# Nanobody design against an Elusimicrobiota ferritin-like protein

The target was a ferritin-like diiron domain-containing protein from an Elusimicrobiota bacterium.

Target sequence (possibly a single domain): MEKLLELLNLAFEMEYVDVFLYLKEAGMFKKKIVAGEKLAKIFEEFSQMELIHADRLAMKIIELGGKAHWTFRTLEPSSSLREVLKKHLESETKAYHLYSEIIKITEELDFNLILKGIREDEKEHIEKVTDILKKLK

Starting nanobody, numbered sequentially along the chain: DVQLVESGGGLVQPGGSLRLSCAASESIFRIGSMAWYRQGPGEQRELVAVIATSGKANYADSVKGRFTISRDNAKNMVYLLMSNLRPEDTAVYYCNRLYINPWGQGTQVTVSS

In silico complex, binder last:
């Protein structure tokens, strides 16, 4: 129980941070690069998905008697699109593995299926970010 | 605002098959994983199957090997092919996003001889 809540809170914080990072980055690059409007739409969609993930995790944390919490910190994305994408690739990969760890210790069958769905969403983000990175070269 | 429409339910004999359909708005469909749930008489709603935007599916143990979830992203449709149906599969079936959403009316599946 305590280990599960610990891992869920780590995942919640990661998703929460990415909600705001993707939104800030969408605004930052929208009018400053070629195809910035298209990139901004992709980042806005990722932000929406991360928010849905965060909400579902918060619901589960509260259901288990925990507190959904995060630490406020200044979010300072790089002005380099390449570095932004590399950082997101790293964080999305970490999230994928974290969900795999949570899946291993989750006994509730319905929640286990939900976690597998969320992990697949993270995998899709990894693939999309990778494709964008390849096209920058 | 009702943006999910389930269909394809009906009365079927044990061992039979049905194909359920779910039409979803583009805003619901594009964001992420979709799921089928079911609720039997006097029971809690339970998750049956999940399908990611990639097409990868995961199933509850009770239906694994008998049910197949699929999606058509171009048509914003999700499907549930149910085979080798049993009386315990009798329920109202709902599609939804995996996470949190308003529910549609569902479609009734009744397995009885």
């Amino acid at each position: 129980m305590e280990k599960l809540l610990e891992l869920l809170n780590l995942a919640f914080e990661m998703e929460y941070v990415d909600v705001f990072l993707y939104l800030k980055e969408a605004g930052m690059f929208k009018k400053k690069i070629v195809a910035g409007e298209k990139l901004a739409k992709i980042f806005e969609e990722f932000s929406q998905m991360e928010l849905i993930h965060a909400d579902r995790l918060a619901m589960k944390i509260i259901e288990l008697g925990g507190k959904a919490h995060w630490t406020f910190r200044t979010l300072e994305p790089s002005s380099s699109l390449r570095e932004v994408l590399k950082k997101h690739l790293e964080s999305e990969t970490k999230a994928y593995h974290l969900y795999s760890e949570i899946i291993k210790i989750t006994e509730e069958l319905d929640f286990n299926l939900i976690l597998k769905g969320i992990r697949e969403d993270e995998k899709e983000h990894i693939e999309k970010v990778t494709d964008i990175l390849k096209k920058l070269k | 605002d009702v943006q999910l429409v389930e269909s394809g339910g009906g009365l079927v004999q044990p061992g039979g098959s049905l194909r359920l359909s779910c039409a979803a708005s583009e805003s619901i469909f594009r964001i992420g994983s979709m799921a089928w749930y079911r609720q039997g008489p006097g029971e809690q709603r339970e998750l049956v199957a999940v399908i990611a935007t990639s097409g990868k599916a995961n199933y509850a143990d009770s239906v694994k090997g008998r049910f197949t979830i699929s999606r058509d992203n171009a048509k914003n449709m999700v499907y549930l092919l149910m085979s080798n149906l049993r009386p315990e599969d009798t329920a109202v079936y709902y599609c939804n996003r995996l996470y949190i959403n308003p529910w549609g009316q569902g479609t009734q599946v009744t397995v009885s001889s």

All structures and changes in binding described here were computed, and none was measured.

## 1. Ser33Thr

Binder Ser33, in CDR1, hydrogen-bonded to target Asp121 and the backbone of target Gly117. It seemed from the prediction that Ser33Thr left affinity higher, and the variant became the parent sequence.

Threonine kept both bonds, added one from its backbone to Asp121 and rested against Gly117. Its extra methyl probably filled space beside the glycine. Elsewhere, binder Arg97 reached target Ile52, while binder Ile100 left target Met59.

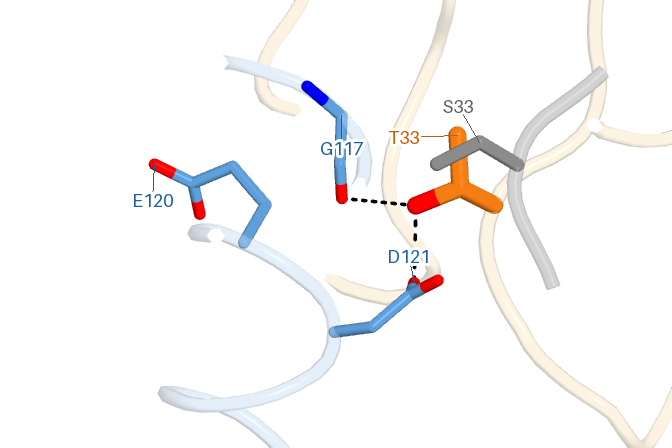
Ser33Thr near Gly117, Glu120 and Asp121, with the old side chain gray, the new one orange and target residues blue. Throughout, dashed lines are the polar contacts of just the one model drawn; only those that persist from model to model count as bonds in the text.

## 2. Asn58His

Asn58, in the binder's CDR2, lay against target Lys116. The modelled interaction of the Asn58His variant kept about the strength of the parent sequence, and the swap was not adopted.

Histidine made the same contact, so the ring apparently offered nothing extra.

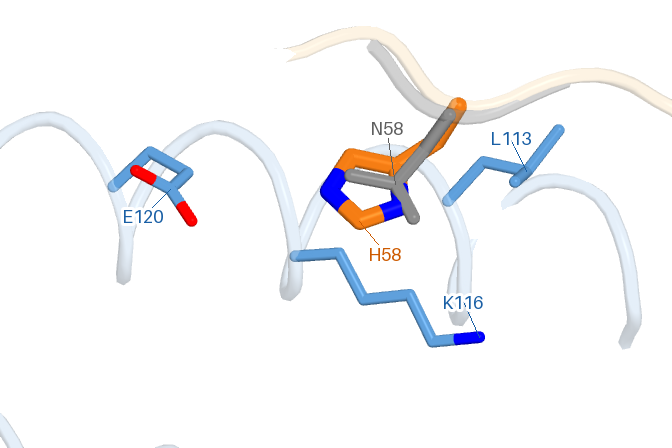
Asn58His with target Leu113, Lys116 and Glu120.

## 3. Ile31Ser/Leu98Lys/Ile100Val

Binder Ile31 (CDR1) touched target Met49. In CDR3, Ile100 touched target Ile52, and Leu98 only grazed target Ile52, His53, Arg56, Gly117, Ile118 and Asp121. The triple variant was predicted to bind far worse and was dropped.

It could not be placed reliably on the target. All three swaps reduced hydrophobic character, a plausible cause, but none could be blamed individually.

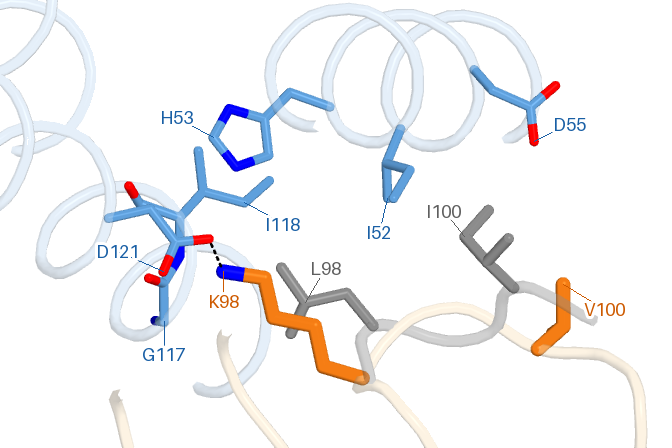
Leu98Lys and Ile100Val with target Ile52, His53, Asp55, Gly117, Ile118 and Asp121.

## 4. Thr53Ser

Binder Thr53, in CDR2, leaned on target Glu124. Predicted engagement of the target intensified with Thr53Ser, which joined the parent sequence.

Serine hydrogen-bonded to target Asp121 and Glu124, and its backbone also bonded to Asp121. Losing the methyl may have let the hydroxyl approach these carboxylates. In CDR1, Ile28 gained target Gln48 and Ile31 gained target Glu45, while Arg30 lost both a salt bridge to Glu45 and a close approach to the like-charged target Lys41.

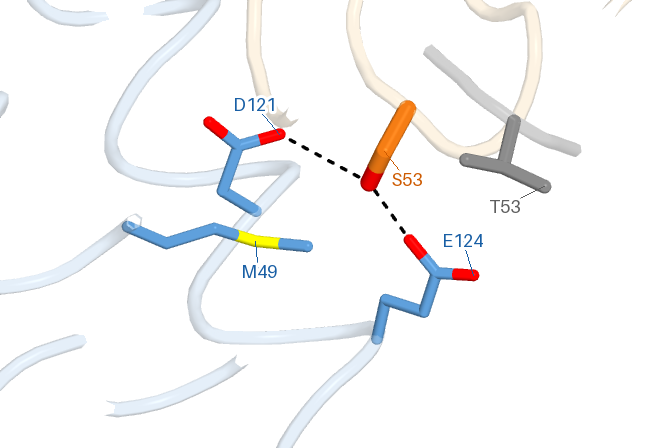
Thr53Ser beside target Met49, Asp121 and Glu124.

## 5. Ser53Ala

The binder's Ser53 bonded to target Asp121 and Glu124. The prediction was that Ser53Ala would compromise binding, so serine stayed.

Alanine retained only the backbone bond to Asp121. Small size alone was evidently not enough, and the position appeared to need a well-placed hydroxyl.

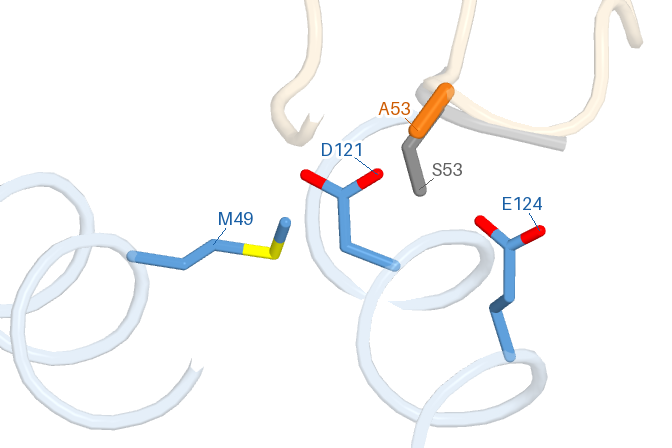
Ser53Ala beside target Met49, Asp121 and Glu124.

## 6. Ser54Gly

Binder Ser54, in CDR2, hydrogen-bonded to target Glu120. Ser54Gly appeared to leave computed affinity about where it was, and the parent sequence was unchanged.

Glycine merely brushed target Glu124, and binder Ile28 lost target Gln48. The serine's bond was probably worth little, as is common where water competes for polar groups.

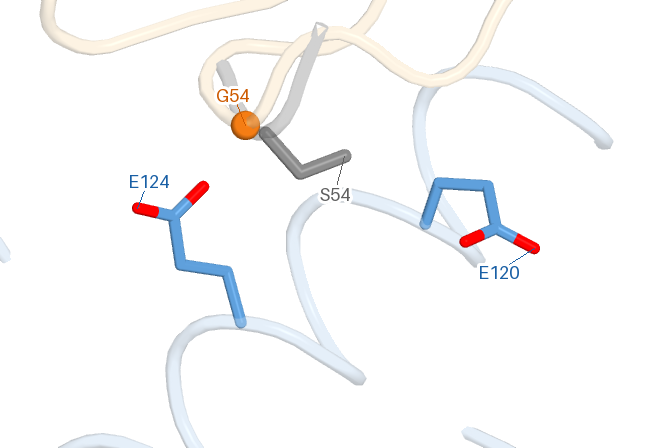
Ser54Gly with target Glu120 and Glu124.

## 7. Ala52Val

Ala52, in the binder's CDR2, sat against target Glu120. The predicted interaction of the Ala52Val variant lost a great deal of strength, and alanine was kept.

No dependable model of the complex emerged. A branched side chain may simply have been too large this close to the target helix.

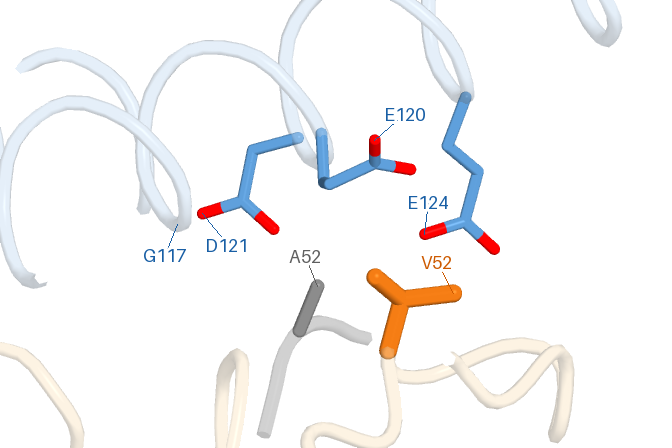
Ala52Val with target Gly117, Glu120, Asp121 and Glu124.

## 8. Tyr99Phe

Binder Tyr99, in CDR3, lay along target Arg56. The Tyr99Phe variant was expected to bind the target worse and was set aside.

Phenylalanine only skimmed target Arg56 and Met59, and binder Ile28 lost target Gln48. The tyrosine hydroxyl may have helped seat the ring, although no hydrogen bond from it was seen.

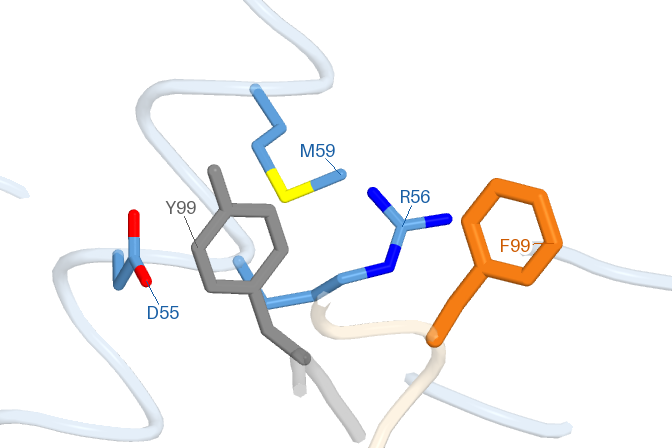
Tyr99Phe near target Asp55, Arg56 and Met59.

## 9. Gly32Ser

Binder Gly32, in CDR1, had only glancing contact with target Met49 and Asp121. Modelled engagement waned with Gly32Ser, so glycine remained.

Serine made similarly faint contact with target Met49 and Ile52, but binder Ser53 lost its bonds to target Asp121 and binder Asn58 left target Lys116. A side chain here probably displaced the neighbouring CDR2.

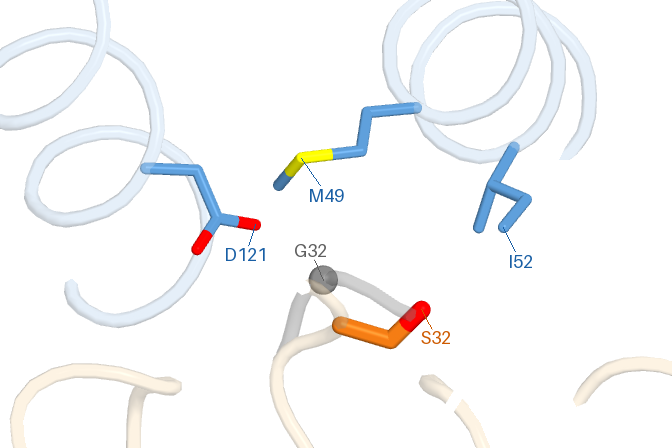
Gly32Ser with target Met49, Ile52 and Asp121.

## 10. Thr33Ser/Ser54Lys/Asn58Lys

Binder Thr33 bonded to target Gly117 and Asp121, Ser54 bonded to target Glu120, and Asn58 touched target Lys116. Together, the swaps were predicted to compromise binding severely, and none was kept.

Ser33 held the hydrogen bonds but lost the snug fit against Gly117. Lys54 contacted target Glu124 and formed a salt bridge with target Glu127, while Lys58 still touched Lys116. Binder Ser53 lost Asp121, and Ile28 lost target Gln48. The salt bridge apparently could not offset these losses, though no single swap was isolated.

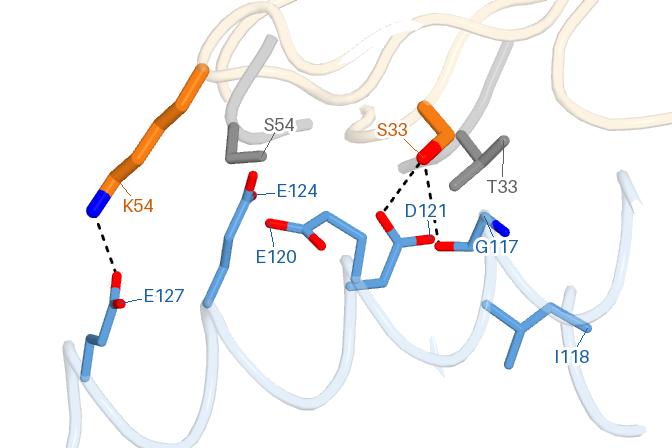
Thr33Ser and Ser54Lys with target Gly117, Ile118, Glu120, Asp121, Glu124 and Glu127.

## 11. Thr33Glu/Ser54Lys/Tyr99Glu

Binder Thr33 held target Gly117 and Asp121, Ser54 bonded to target Glu120, and Tyr99 rested on target Arg56. This combination seemed to leave predicted affinity far lower and was discarded.

Glu99 formed a salt bridge with Arg56, and Lys54 touched target Glu124. Glu33 bonded to target His53 and the Ile118 backbone, but traded its bonds to Asp121 for a close approach of like charges. Binder Ile28 and Ala52 lost their contacts, and Ser53 lost its backbone bond. Repulsion from Asp121 was one plausible cause among several.

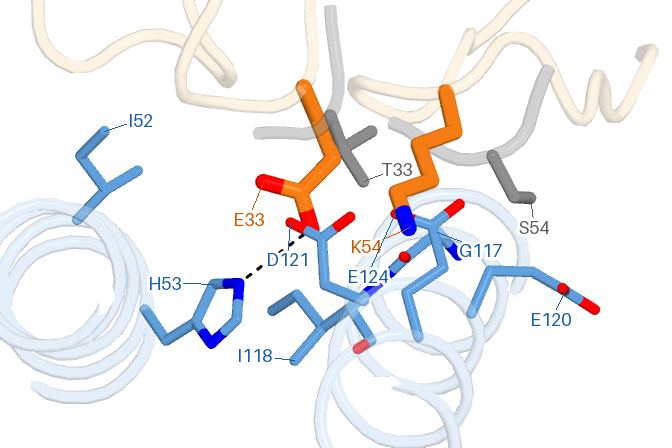
Thr33Glu and Ser54Lys with target Ile52, His53, Gly117, Ile118, Glu120, Asp121 and Glu124.

## 12. Ile28Phe

Ile28, in the binder's CDR1, touched target Gln48. The computed interaction of the Ile28Phe variant lost strength against the parent sequence, which was retained.

Phenylalanine found no lasting partner, and binder Leu98 lost target Ile114. The ring presumably fitted less well, but the contacts did not explain the distant change.

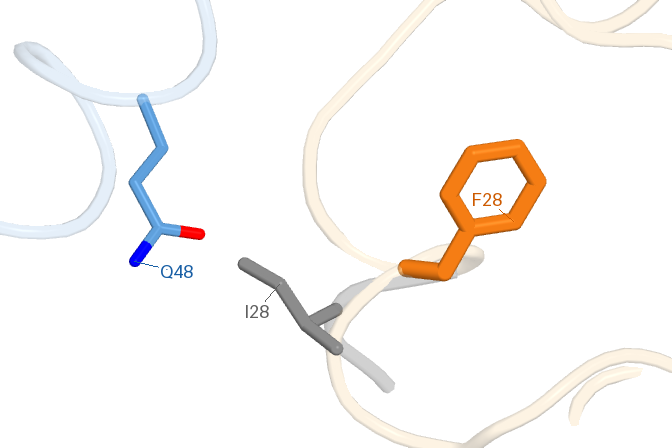
Ile28Phe with target Gln48.

## 13. Leu98Arg

Binder Leu98 nestled against target Ile114 and Ile118. The Leu98Arg variant was predicted to bind far worse, so leucine stayed.

The model gave no trustworthy placement. A long, charged side chain was probably ill suited to this hydrophobic patch near the positive target Arg56, consistent with the variant containing Lys98 in trial 3.

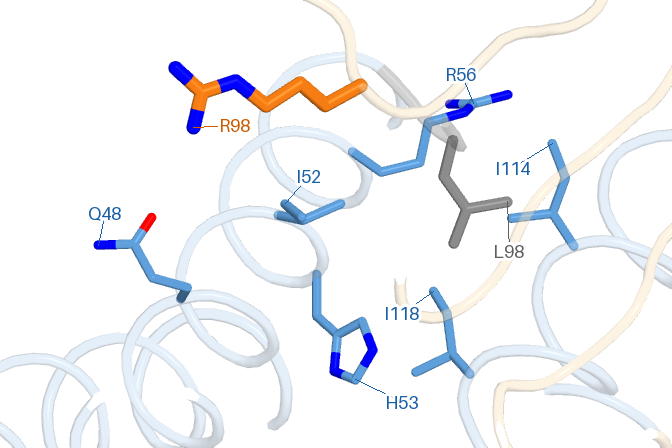
Leu98Arg laid onto the earlier design's pose, with target Gln48, Ile52, His53, Arg56, Ile114 and Ile118.

## 14. Arg30Gly/Ile31Trp/Ser54Gly

Binder Arg30 had no stable target contact, Ile31 touched target Glu45 and Met49, and Ser54 bonded to target Glu120. Predicted engagement intensified greatly, and all three swaps entered the parent sequence.

Gly30 made a backbone-to-backbone hydrogen bond with Met49, Trp31 settled against target Ile52, and Gly54 grazed target Glu124. Binder Phe29 newly contacted Glu45, Met49 and Glu124, while Ile28 left target Gln48 and Ser53 lost its bond to Glu124. Since Ser54Gly alone had been neutral, the gain probably came from reshaping CDR1, though this trial could not separate Gly30 from Trp31.

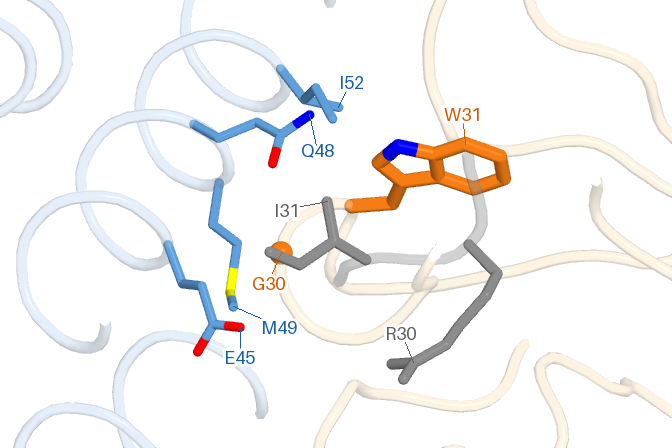
Arg30Gly and Ile31Trp with target Glu45, Gln48, Met49 and Ile52.

## 15. Thr33His

Binder Thr33 still fitted against target Gly117 and bonded to its backbone and to target Asp121. The prediction was that Thr33His would badly compromise binding, and threonine was kept.

Histidine touched Gly117 and target Ile118, but only its backbone bond to Asp121 survived. Binder Val50, Ser53 and Leu98 lost target Leu113, Met49 and Ile114 respectively, although Leu98 gained target Ile52. The ring seemed too bulky and could not replace the hydroxyl.

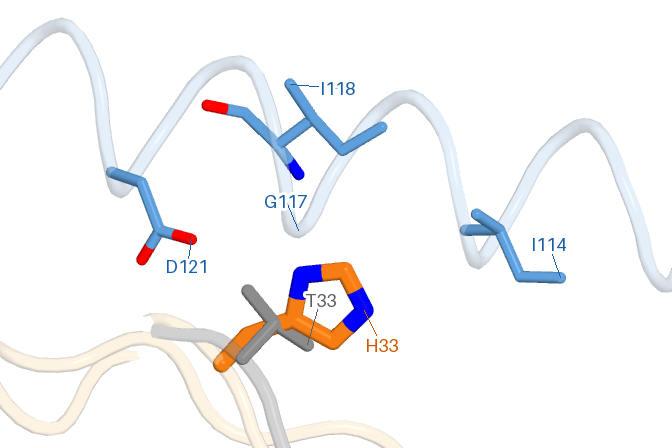
Thr33His with target Ile114, Gly117, Ile118 and Asp121.

## 16. Leu98Tyr

Binder Leu98 contacted target Arg56, Ile114 and Ile118. Leu98Tyr appeared to leave modelled affinity far lower and was not carried forward.

Tyrosine kept those contacts, added target Ile52 and His53, and hydrogen-bonded to His53, Arg56 and target Asp121. However, binder Tyr99 lost Ile52 and target Asp55. The added contacts did not explain the outcome, but crowding or the burial of a polar group may have outweighed them.

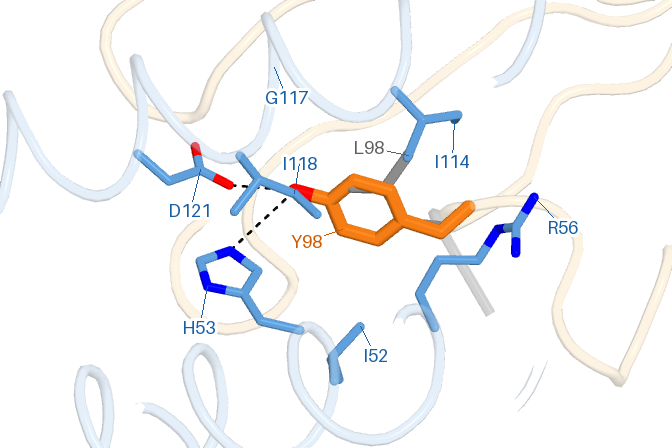
Leu98Tyr with target Ile52, His53, Arg56, Ile114, Gly117, Ile118 and Asp121.

## 17. Gly30Arg

The backbone of binder Gly30 bonded to that of target Met49. With Gly30Arg, the predicted interaction lost much of its strength, so glycine stayed.

Arginine formed a salt bridge with target Glu45 but approached the like-charged target Lys41. Binder Ser53 and Gly54 gained bonds to target Glu124, yet the Met49 bond vanished and binder Phe29 lost Glu45, Met49 and Glu124. This lone reversal suggested that Gly30 was needed for the loop shape that seated Phe29.

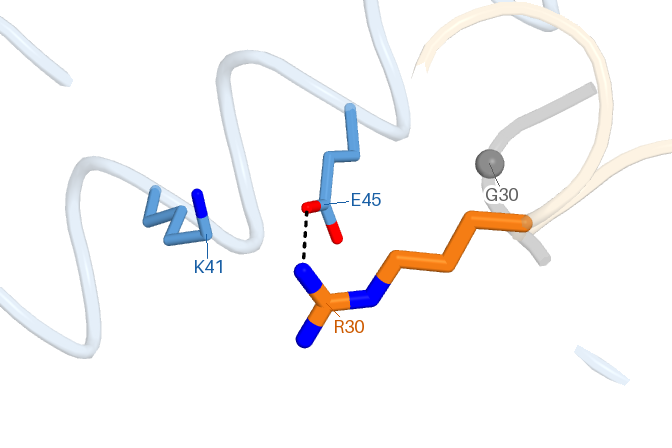
Gly30Arg with target Lys41 and Glu45, the old binder laid onto the new pose.

## 18. Gly30Tyr

Binder Gly30 again started with its backbone bond to target Met49. The Gly30Tyr variant was expected to bind far worse and was dropped.

Tyrosine lay against target Glu45, but the backbone bond and the same Phe29 contacts disappeared. A charged and an uncharged side chain had similar effects, pointing to glycine's small size or backbone freedom as what mattered.

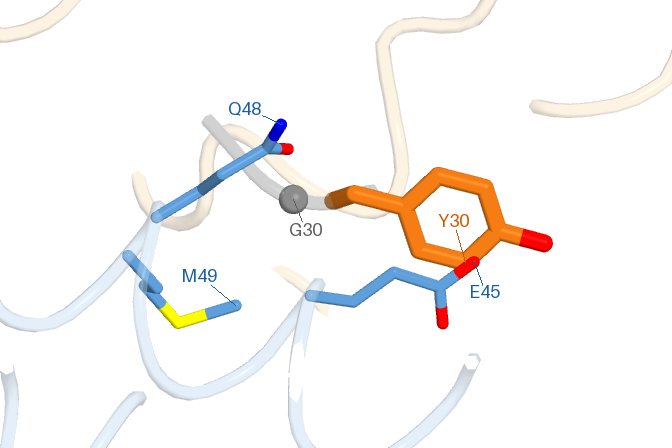
Gly30Tyr with target Glu45, Gln48 and Met49.

## What this target wants from a binder

The best design came from trial 14 and carried Arg30Gly/Ile31Trp/Ser33Thr/Thr53Ser/Ser54Gly. It was predicted to bind far better than the starting nanobody, with a confidently modelled interface.

Final sequence: DVQLVESGGGLVQPGGSLRLSCAASESIFGWGTMAWYRQGPGEQRELVAVIASGGKANYADSVKGRFTISRDNAKNMVYLLMSNLRPEDTAVYYCNRLYINPWGQGTQVTVSS

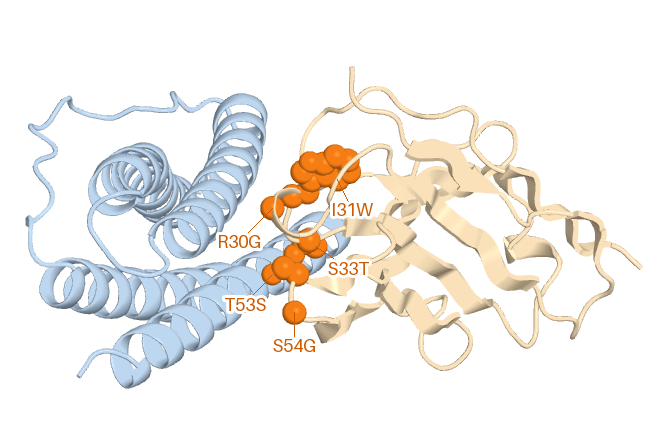
The final complex, with the target pale blue, the binder pale orange and side chains that differ from the start as orange spheres.

On this helical surface, the predictions favored small binder residues around target Gly117, Glu120 and Asp121. Thr33 and Ser53 supplied hydroxyls for Asp121, while Gly32 and Ala52 did better than larger replacements.

They also favored Gly30 in CDR1, bonding to the backbone of target Met49 and apparently letting binder Phe29 lie across target Glu45, Phe46, Met49, Glu124 and Lys128. Binder Trp31 covered target Ile52, though its own contribution was never isolated.

In CDR3, the preference was for aliphatic Leu98 against target Ile114 and Ile118, and for tyrosine over phenylalanine at position 99, beside target Ile52 and Asp55. Binder Ile100 touched target Met59, Leu47 and Val50 covered target Leu113, and Lys56 met target Glu120, but none was tested alone. Binder positions 54 and 58 tolerated glycine and histidine respectively.

The predictions disfavored large side chains at binder position 30, bulk at 33 and 52, and charged or aromatic residues at 98. No variant that gained a salt bridge improved predicted binding, and extra contacts were a poor trade when they disturbed Phe29, Tyr99 or the bonds to target Asp121.